# Fitting a nanobody to a bacterial lipoprotein

This site on a lipoprotein from Gammaproteobacteria poses a mixed chemical problem. Its strands and loops present small polar side chains, exposed backbone and nonpolar patches side by side, so a binder must cover hydrophobic surface without stranding polar groups. Every structure and outcome here comes from computation, and none has been checked by experiment.

Target sequence: MERRAFTSLLCLMLLGFQAQASSTYRCNSRLVSLEATTTEVRSKCGEPASSSLVGYKEVIDDYGYRQEVAVEEWIYGPNHGMLHFLRFEGSRLRGIRSRRGN

Starting nanobody: QVQLQESGGGLVQPGGSLRLSCAASGDVSSINLMGWYRQSPGKQRELVATINTKGDTFHVYSVKGRFTISRENAKNAWYLQMNSLKPEDTGVYYCHAYLRGQRGSWGQGTQVTVSS

Backbone model:
Amino acid sequence: MERRAFTSLLCLMLLGFQAQASSTYRCNSRLVSLEATTTEVRSKCGEPASSSLVGYKEVIDDYGYRQEVAVEEWIYGPNHGMLHFLRFEGSRLRGIRSRRGN
Amino acid sequence: QVQLQESGGGLVQPGGSLRLSCAASGDVSSINLMGWYRQSPGKQRELVATINTKGDTFHVYSVKGRFTISRENAKNAWYLQMNSLKPEDTGVYYCHAYLRGQRGSWGQGTQVTVSS
């Protein structure tokens, strides 16, 4: 009954290779980082291949009030076998995920 | 509005090949990115491949070297060539159009069954 656990572990690790979180995104020899605005990202990287509203998120502002901000997902690519997913919350870049394939 | 229609699914033995087609009609010029997704029984729909208007492609690792996405601009059609098919590739295959500034469109799906 021995260990095919390595095989199962390998399959789980392949799922991890499909998308990786990052703090920066490189485009056109420019770099954008978390907290960049939608305006900065468009200025540096151009229009995304797709942009869509994916939901809303409640946040507490500096005065303690509950606010609702839009959550948007932008897709850049494919380029060189990569897709890049940029998540904005209230017009601020809060997540960058990249998937390598090809 | 964009309407998508998949075709080309079927039953095939392991190691065989199929070619899926996705025909688009309506506001086709709004399509910035086309993708193929699949859904196996009991699982969530997953991305398989994408192609943009410049012809750049992305294929997920599990189909690398076996599947090829392509497009035929003159016919407003996209294709997924599937070679070396495995039972794990069984599922309903959908094309999905990513539209500029709006929600994307999905086709109705085509069944692919890989079984001996």

Residues are numbered sequentially along each chain, without an antibody numbering scheme. Initially, the binder's CDR2 loop lies against target Pro78 and reaches Asn102, the last residue shown, while CDR1 meets target Ala49 and CDR3 meets target Ser50 and Ile75. Each trial makes replacements in the best binder so far, called the reference.

## Trial 1: Positions 56 and 57

Changing aspartate 56 to tyrosine and threonine 57 to aspartate gives much lower predicted affinity. In the reference, these CDR2 residues both lie by target Pro78, Asp56 resting on it and Thr57 grazing it. The variant cannot be placed reliably, so the added bulk and the relocated charge are both suspects.

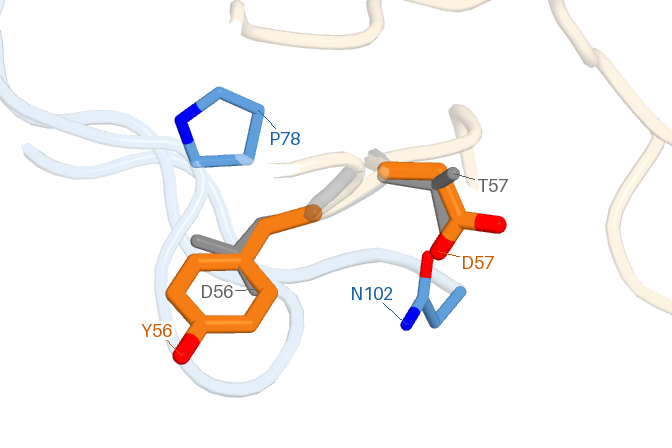
Asp56 to Tyr and Thr57 to Asp, overlaid on the reference pose near target Pro78 and Asn102, with old side chains gray, new ones orange and target residues blue. Only one of the repeated predictions is pictured each time, with dashes for its possible hydrogen bonds; the text follows the consensus of the predictions, so the two can differ.

## Trial 2: Positions 50 and 57

Replacing threonine 50 with valine and threonine 57 with isoleucine is predicted to be harmless but no help. Val50 in CDR2 sits more snugly against target Pro78 and Leu83, as suits a nonpolar group, while Ile57 stays peripheral. Binder His59 loses a hydrogen bond to target Asn102, perhaps offsetting the gain. The reference stands.

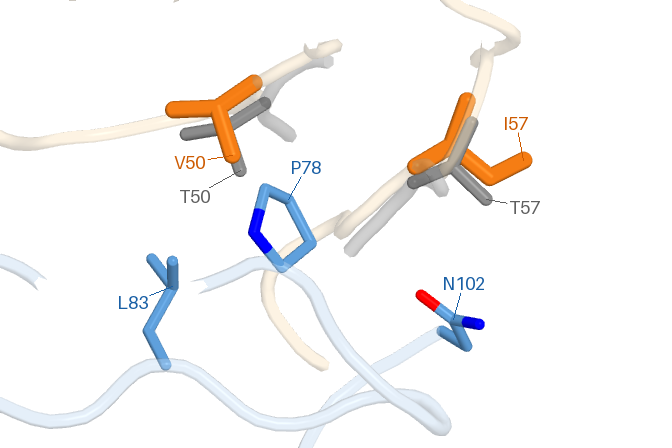
Thr50 to Val and Thr57 to Ile beside target Pro78, Leu83 and Asn102.

## Trial 3: Positions 59 and 101

With histidine 59 changed to isoleucine and glycine 101 to asparagine, predicted binding is far weaker. His59 in CDR2 hydrogen-bonds to target Asn102 through both backbone and side chain, whereas Gly101 in CDR3 only brushes target Ser51. No dependable pose emerges, but the loss of histidine's polar ring is a plausible cause.

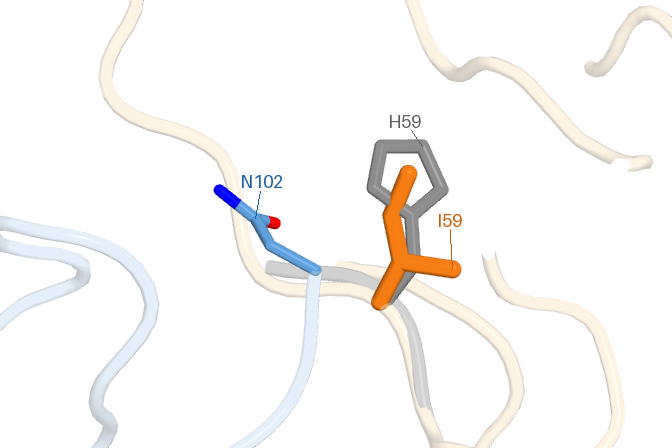
His59 to Ile, overlaid on the reference pose at target Asn102.

## Trial 4: Positions 57 and 59

The variant with threonine 57 to valine and histidine 59 to asparagine underperforms badly in silico. Its binding geometry is unresolved. Since position 57 has tolerated isoleucine, suspicion falls on Asn59, which is polar but may be too short to reproduce histidine's bonding to target Asn102.

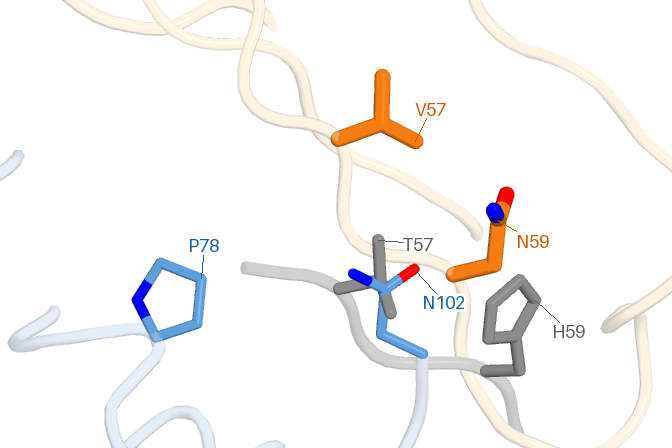
His59 to Asn and Thr57 to Val near target Pro78 and Asn102.

## Trial 5: Positions 58 and 102

Changing phenylalanine 58 to tryptophan and glutamine 102 to tyrosine yields a design predicted to bind more tightly. Trp58 in CDR2 retains most of phenylalanine's contacts, including target Pro78, Met82 and Leu83, and adds Gly81. It also hydrogen-bonds to the backbone of target Arg99, which a phenyl ring cannot do. In CDR3, Tyr102 grazes target Ser51, where glutamine had no stable contact. Tryptophan seems the likelier contributor, though it is not tested alone. Both replacements enter the reference.

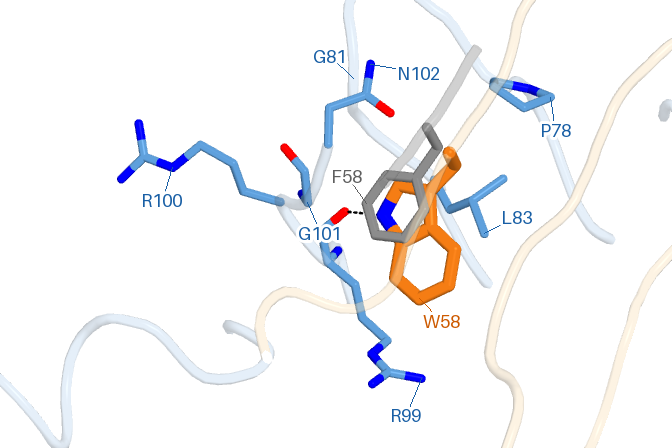
Phe58 to Trp among target Pro78, Gly81, Leu83 and Arg99 through Asn102.

## Trial 6: Positions 98 and 101

Predicted affinity is higher with tyrosine 98 changed to serine and glycine 101 to lysine, both in CDR3. Tyr98 lay against target Ser50 and Ile75; the smaller serine gives up Ile75 but hydrogen-bonds to Ser50. Lys101 finds no lasting partner. Binder Thr50 now settles onto target Pro78 and Leu83, suggesting that removing the ring allows a closer fit. The pair is carried forward.

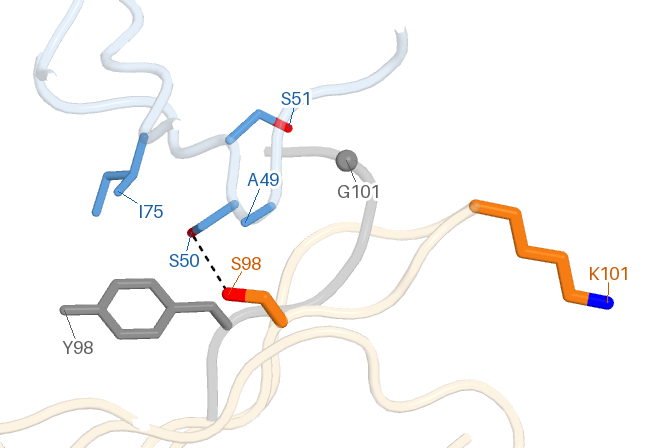
Tyr98 to Ser and Gly101 to Lys near target Ala49, Ser50, Ser51 and Ile75.

## Trial 7: Positions 33 and 59

Together, leucine 33 to glycine and histidine 59 to leucine are predicted to be very harmful. Leu33 in CDR1, initially against target Pro78, now rests on Ala49. Glycine removes that nonpolar cover, and Leu59 offers target Asn102 no side-chain hydrogen bond. Without a trustworthy pose, either loss could be responsible.

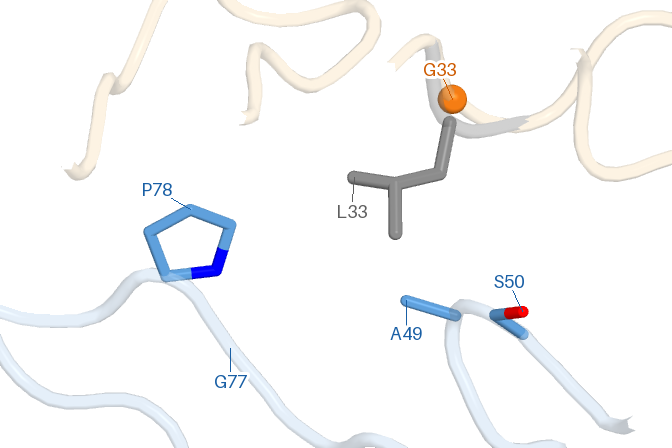
Leu33 to Gly, overlaid on the reference pose by target Ala49, Ser50, Gly77 and Pro78.

## Trial 8: Positions 53 and 104

The design with threonine 53 to lysine and glycine 104 to serine outperforms the reference in silico. Neither position, in CDR2 and CDR3 respectively, holds a steady target contact before or after, so direct contacts do not explain the gain. Elsewhere, binder Asn52 gains a hydrogen bond to the backbone of target Pro78, and binder Tyr102 closes onto target Ser51 and Ser52, while binder Asn32 loses its bond to the backbone of target Ala49. The loops may have shifted subtly. This design becomes the reference.

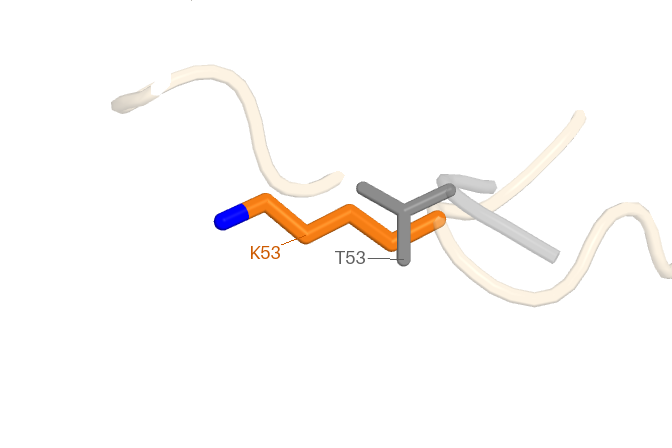
Thr53 to Lys, with no target residue close enough to be drawn.

## Trial 9: Positions 33 and 59

Changing leucine 33 to valine and histidine 59 to phenylalanine makes predicted binding much weaker. The model finds no convincing placement. Valine may fall short of target Ala49, and phenylalanine supplies a ring without the nitrogens that let histidine bond to target Asn102.

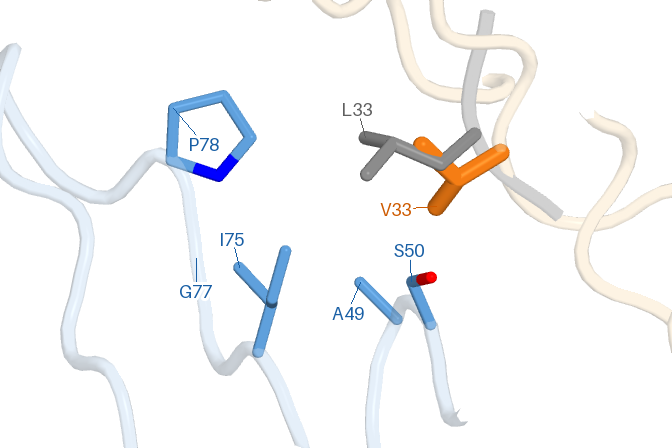
Leu33 to Val near target Ala49, Ser50, Ile75, Gly77 and Pro78.

## Trial 10: Positions 33 and 57

With leucine 33 to lysine and threonine 57 to isoleucine, predicted affinity is far lower. Again the pose is uncertain. Ile57 was tolerated in trial 2, although in a different background, which points toward Lys33: it would bring a charge to leucine's nonpolar contact with target Ala49.

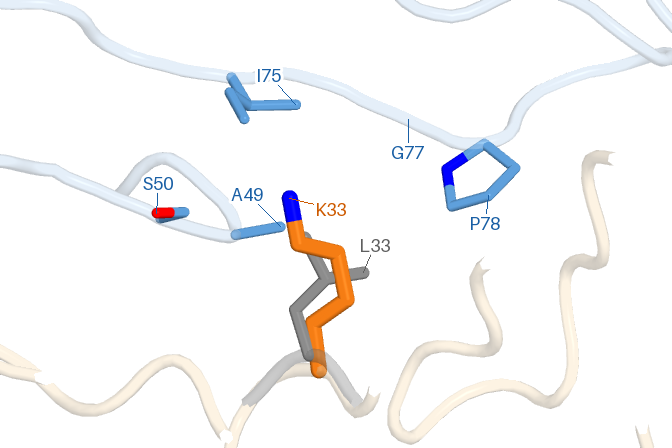
Leu33 to Lys, overlaid on the reference pose near target Ala49, Ile75 and Pro78.

## Trial 11: Positions 50 and 98

Replacing threonine 50 with aspartate and serine 98 with glutamate is predicted to be strongly harmful. Binder Thr50 covers target Pro78 and Leu83, and Ser98 bonds to target Ser50. No reliable complex is obtained, but burying carboxylates at these uncharged spots would probably carry a high cost in lost hydration.

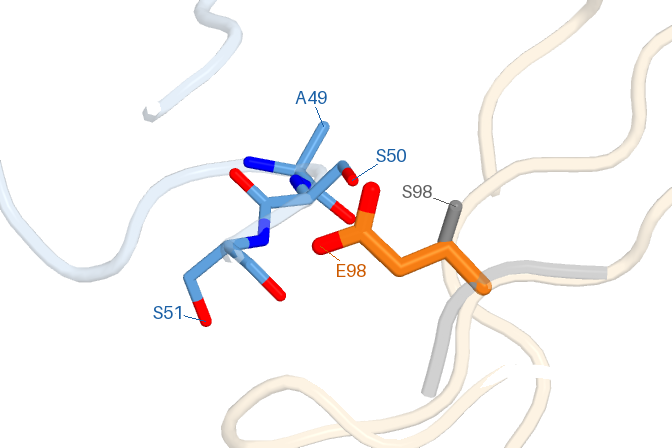
Ser98 to Glu, overlaid on the reference pose beside target Ala49, Ser50 and Ser51.

## Trial 12: Positions 33 and 98

The combination of leucine 33 to isoleucine and serine 98 to phenylalanine is predicted to bind far more weakly. Ile33 still meets target Ala49. Phe98 reaches target Ile75, as tyrosine did, but forfeits the hydrogen bond to target Ser50. Binder Asn32 regains its bond to target Ala49, yet binder Thr50 loses its packing on target Pro78 and Leu83. The ring may prop the interface open, although isoleucine could also be responsible.

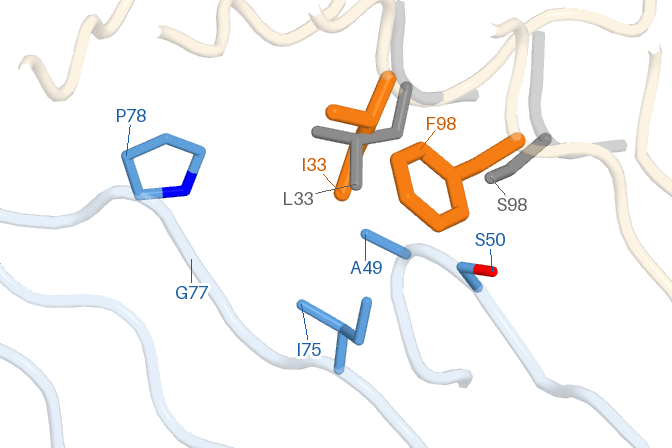
Leu33 to Ile and Ser98 to Phe near target Ala49, Ser50, Ile75 and Pro78.

## Trial 13: Positions 33 and 101

Changing leucine 33 to phenylalanine and lysine 101 to valine lowers predicted affinity sharply. Phe33 extends beyond target Ala49 to Ser50 and Ile75, while Val101 loses lysine's faint touch on target Ser51. New contacts form from binder Leu47 to target Phe85 and from Ser98 to the backbone of target Ser51. However, binder Thr50 loses its packing and Asn52 its bond to target Pro78. Extra contact in one place appears to come at the expense of CDR2.

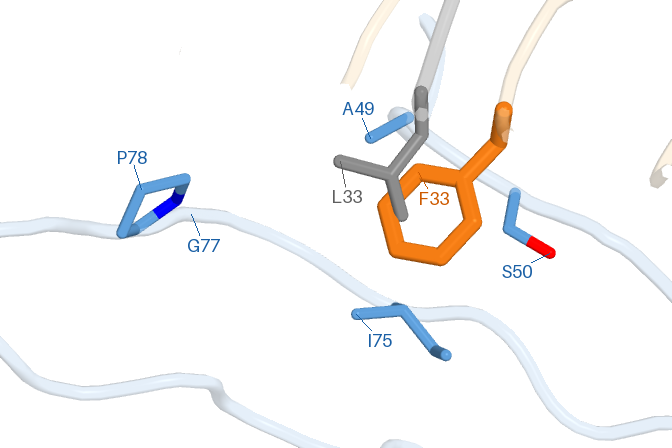
Leu33 to Phe among target Ala49, Ser50, Ile75, Gly77 and Pro78.

## Trial 14: Positions 59 and 102

Predicted binding is weaker with histidine 59 changed to glutamine and tyrosine 102 to isoleucine. Gln59 preserves the backbone bonds to target Asn102 but not the side-chain one. In the reference, Tyr102 lies across target Ser51, Ser52 and Glu72, bonding to Ser51 through its backbone and to Glu72 through its hydroxyl. Ile102 keeps the packing and adds target Leu53, but loses both bonds, although binder Lys101 picks up one to Ser51. Lost polar contacts at either position could explain the decline.

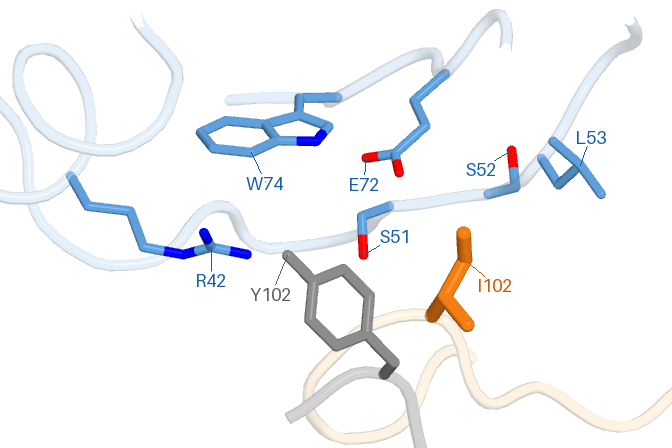
Tyr102 to Ile near target Arg42, Ser51, Ser52, Leu53, Glu72 and Trp74.

## Trial 15: Positions 33 and 59

The variant carrying leucine 33 to asparagine and histidine 59 to tyrosine underperforms by a wide margin in silico. It has no well-defined pose. Asparagine would put a polar amide against target Ala49, and tyrosine may be too long to bond to target Asn102 as histidine does.

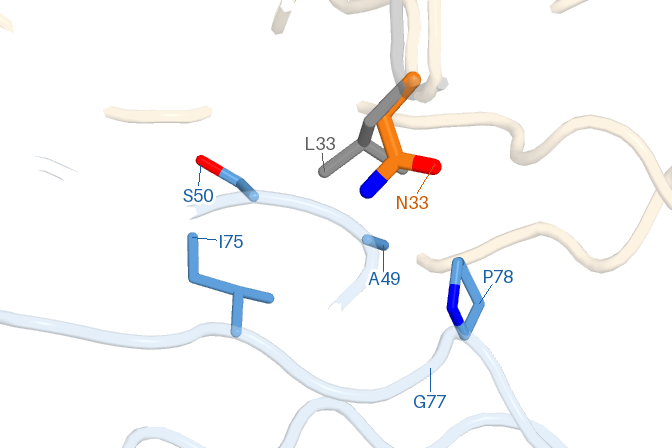
Leu33 to Asn, overlaid on the reference pose near target Ala49, Ile75 and Pro78.

## Trial 16: Positions 32 and 102

Changing asparagine 32 to leucine and tyrosine 102 to phenylalanine leaves predicted affinity essentially unchanged. Leu32 in CDR1 rests on target Ala49, which asparagine only skimmed. Phe102 retains tyrosine's packing and backbone bond but cannot hydrogen-bond to target Glu72. The hydroxyl therefore seems dispensable, unless Leu32 compensates. The reference is kept.

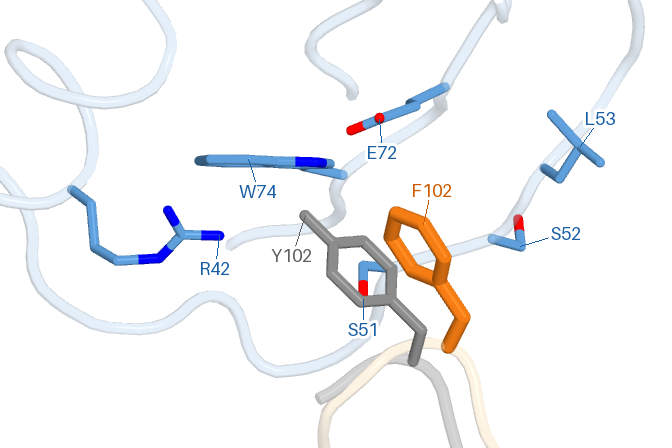
Tyr102 to Phe near target Arg42, Ser51, Ser52, Glu72 and Trp74.

## Trial 17: Positions 33 and 57

With leucine 33 to isoleucine and threonine 57 to valine, the design is predicted to bind much more weakly. Ile33 keeps contact with target Ala49, and Val57 gains a backbone hydrogen bond to target Asn102. Yet binder Thr50 loses its packing on target Pro78 and Leu83, and binder Asn52 its bond to Pro78. Thr50 also loosened with Ile33 in trial 12, suggesting that branching near the backbone at position 33 disturbs the fit.

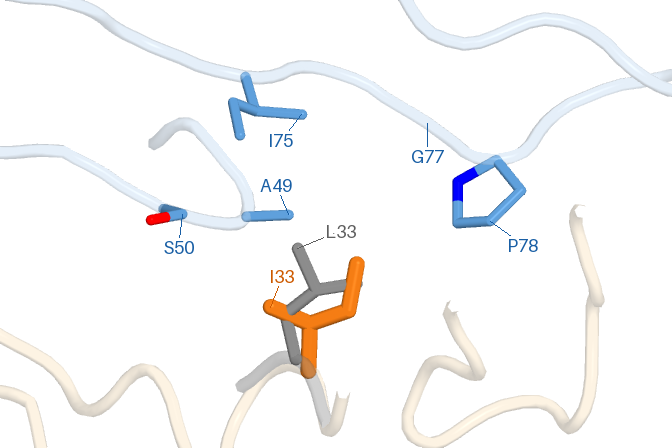
Leu33 to Ile near target Ala49, Ser50, Ile75, Gly77 and Pro78.

## What this target wants

The best design is that of trial 8, which adds Lys53, Trp58, Ser98, Lys101, Tyr102 and Ser104 to the start. Its interface is modelled with confidence, and its predicted binding is far stronger than the starting nanobody's.

Final nanobody: QVQLQESGGGLVQPGGSLRLSCAASGDVSSINLMGWYRQSPGKQRELVATINKKGDTWHVYSVKGRFTISRENAKNAWYLQMNSLKPEDTGVYYCHASLRKYRSSWGQGTQVTVSS

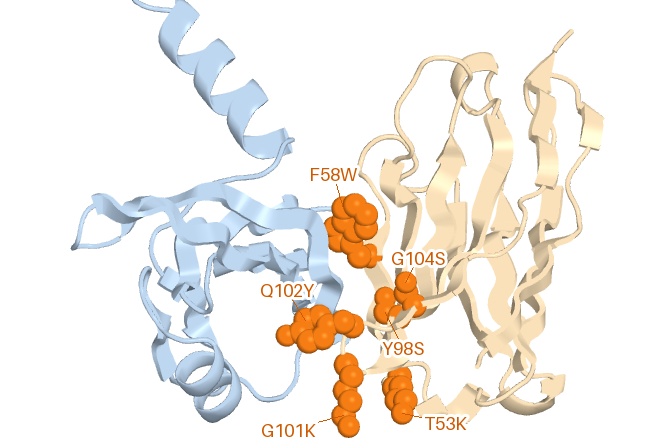
The final complex, with the target pale blue, the binder pale orange and side chains that differ from the start as orange spheres.

The predictions favor a closely seated CDR2 around target Pro78. On the binder, this means tryptophan at 58 for packing and a bond to the backbone of target Arg99, a small uncharged residue at 50, and Asn52 and Asp56 against the proline. They also favor keeping His59 for target Asn102 and Leu33 for target Ala49: every variant altering either fares worse, though always with a second replacement present.

In CDR3, the models prefer a small hydrogen-bonding residue at 98, facing target Ser50, and an aromatic ring at 102, across target Ser51, Ser52 and Glu72. They disfavor charge at binder positions 33, 50 and 98, rings at 33 and 98, and new contacts that loosen CDR2's hold on target Pro78 and Leu83.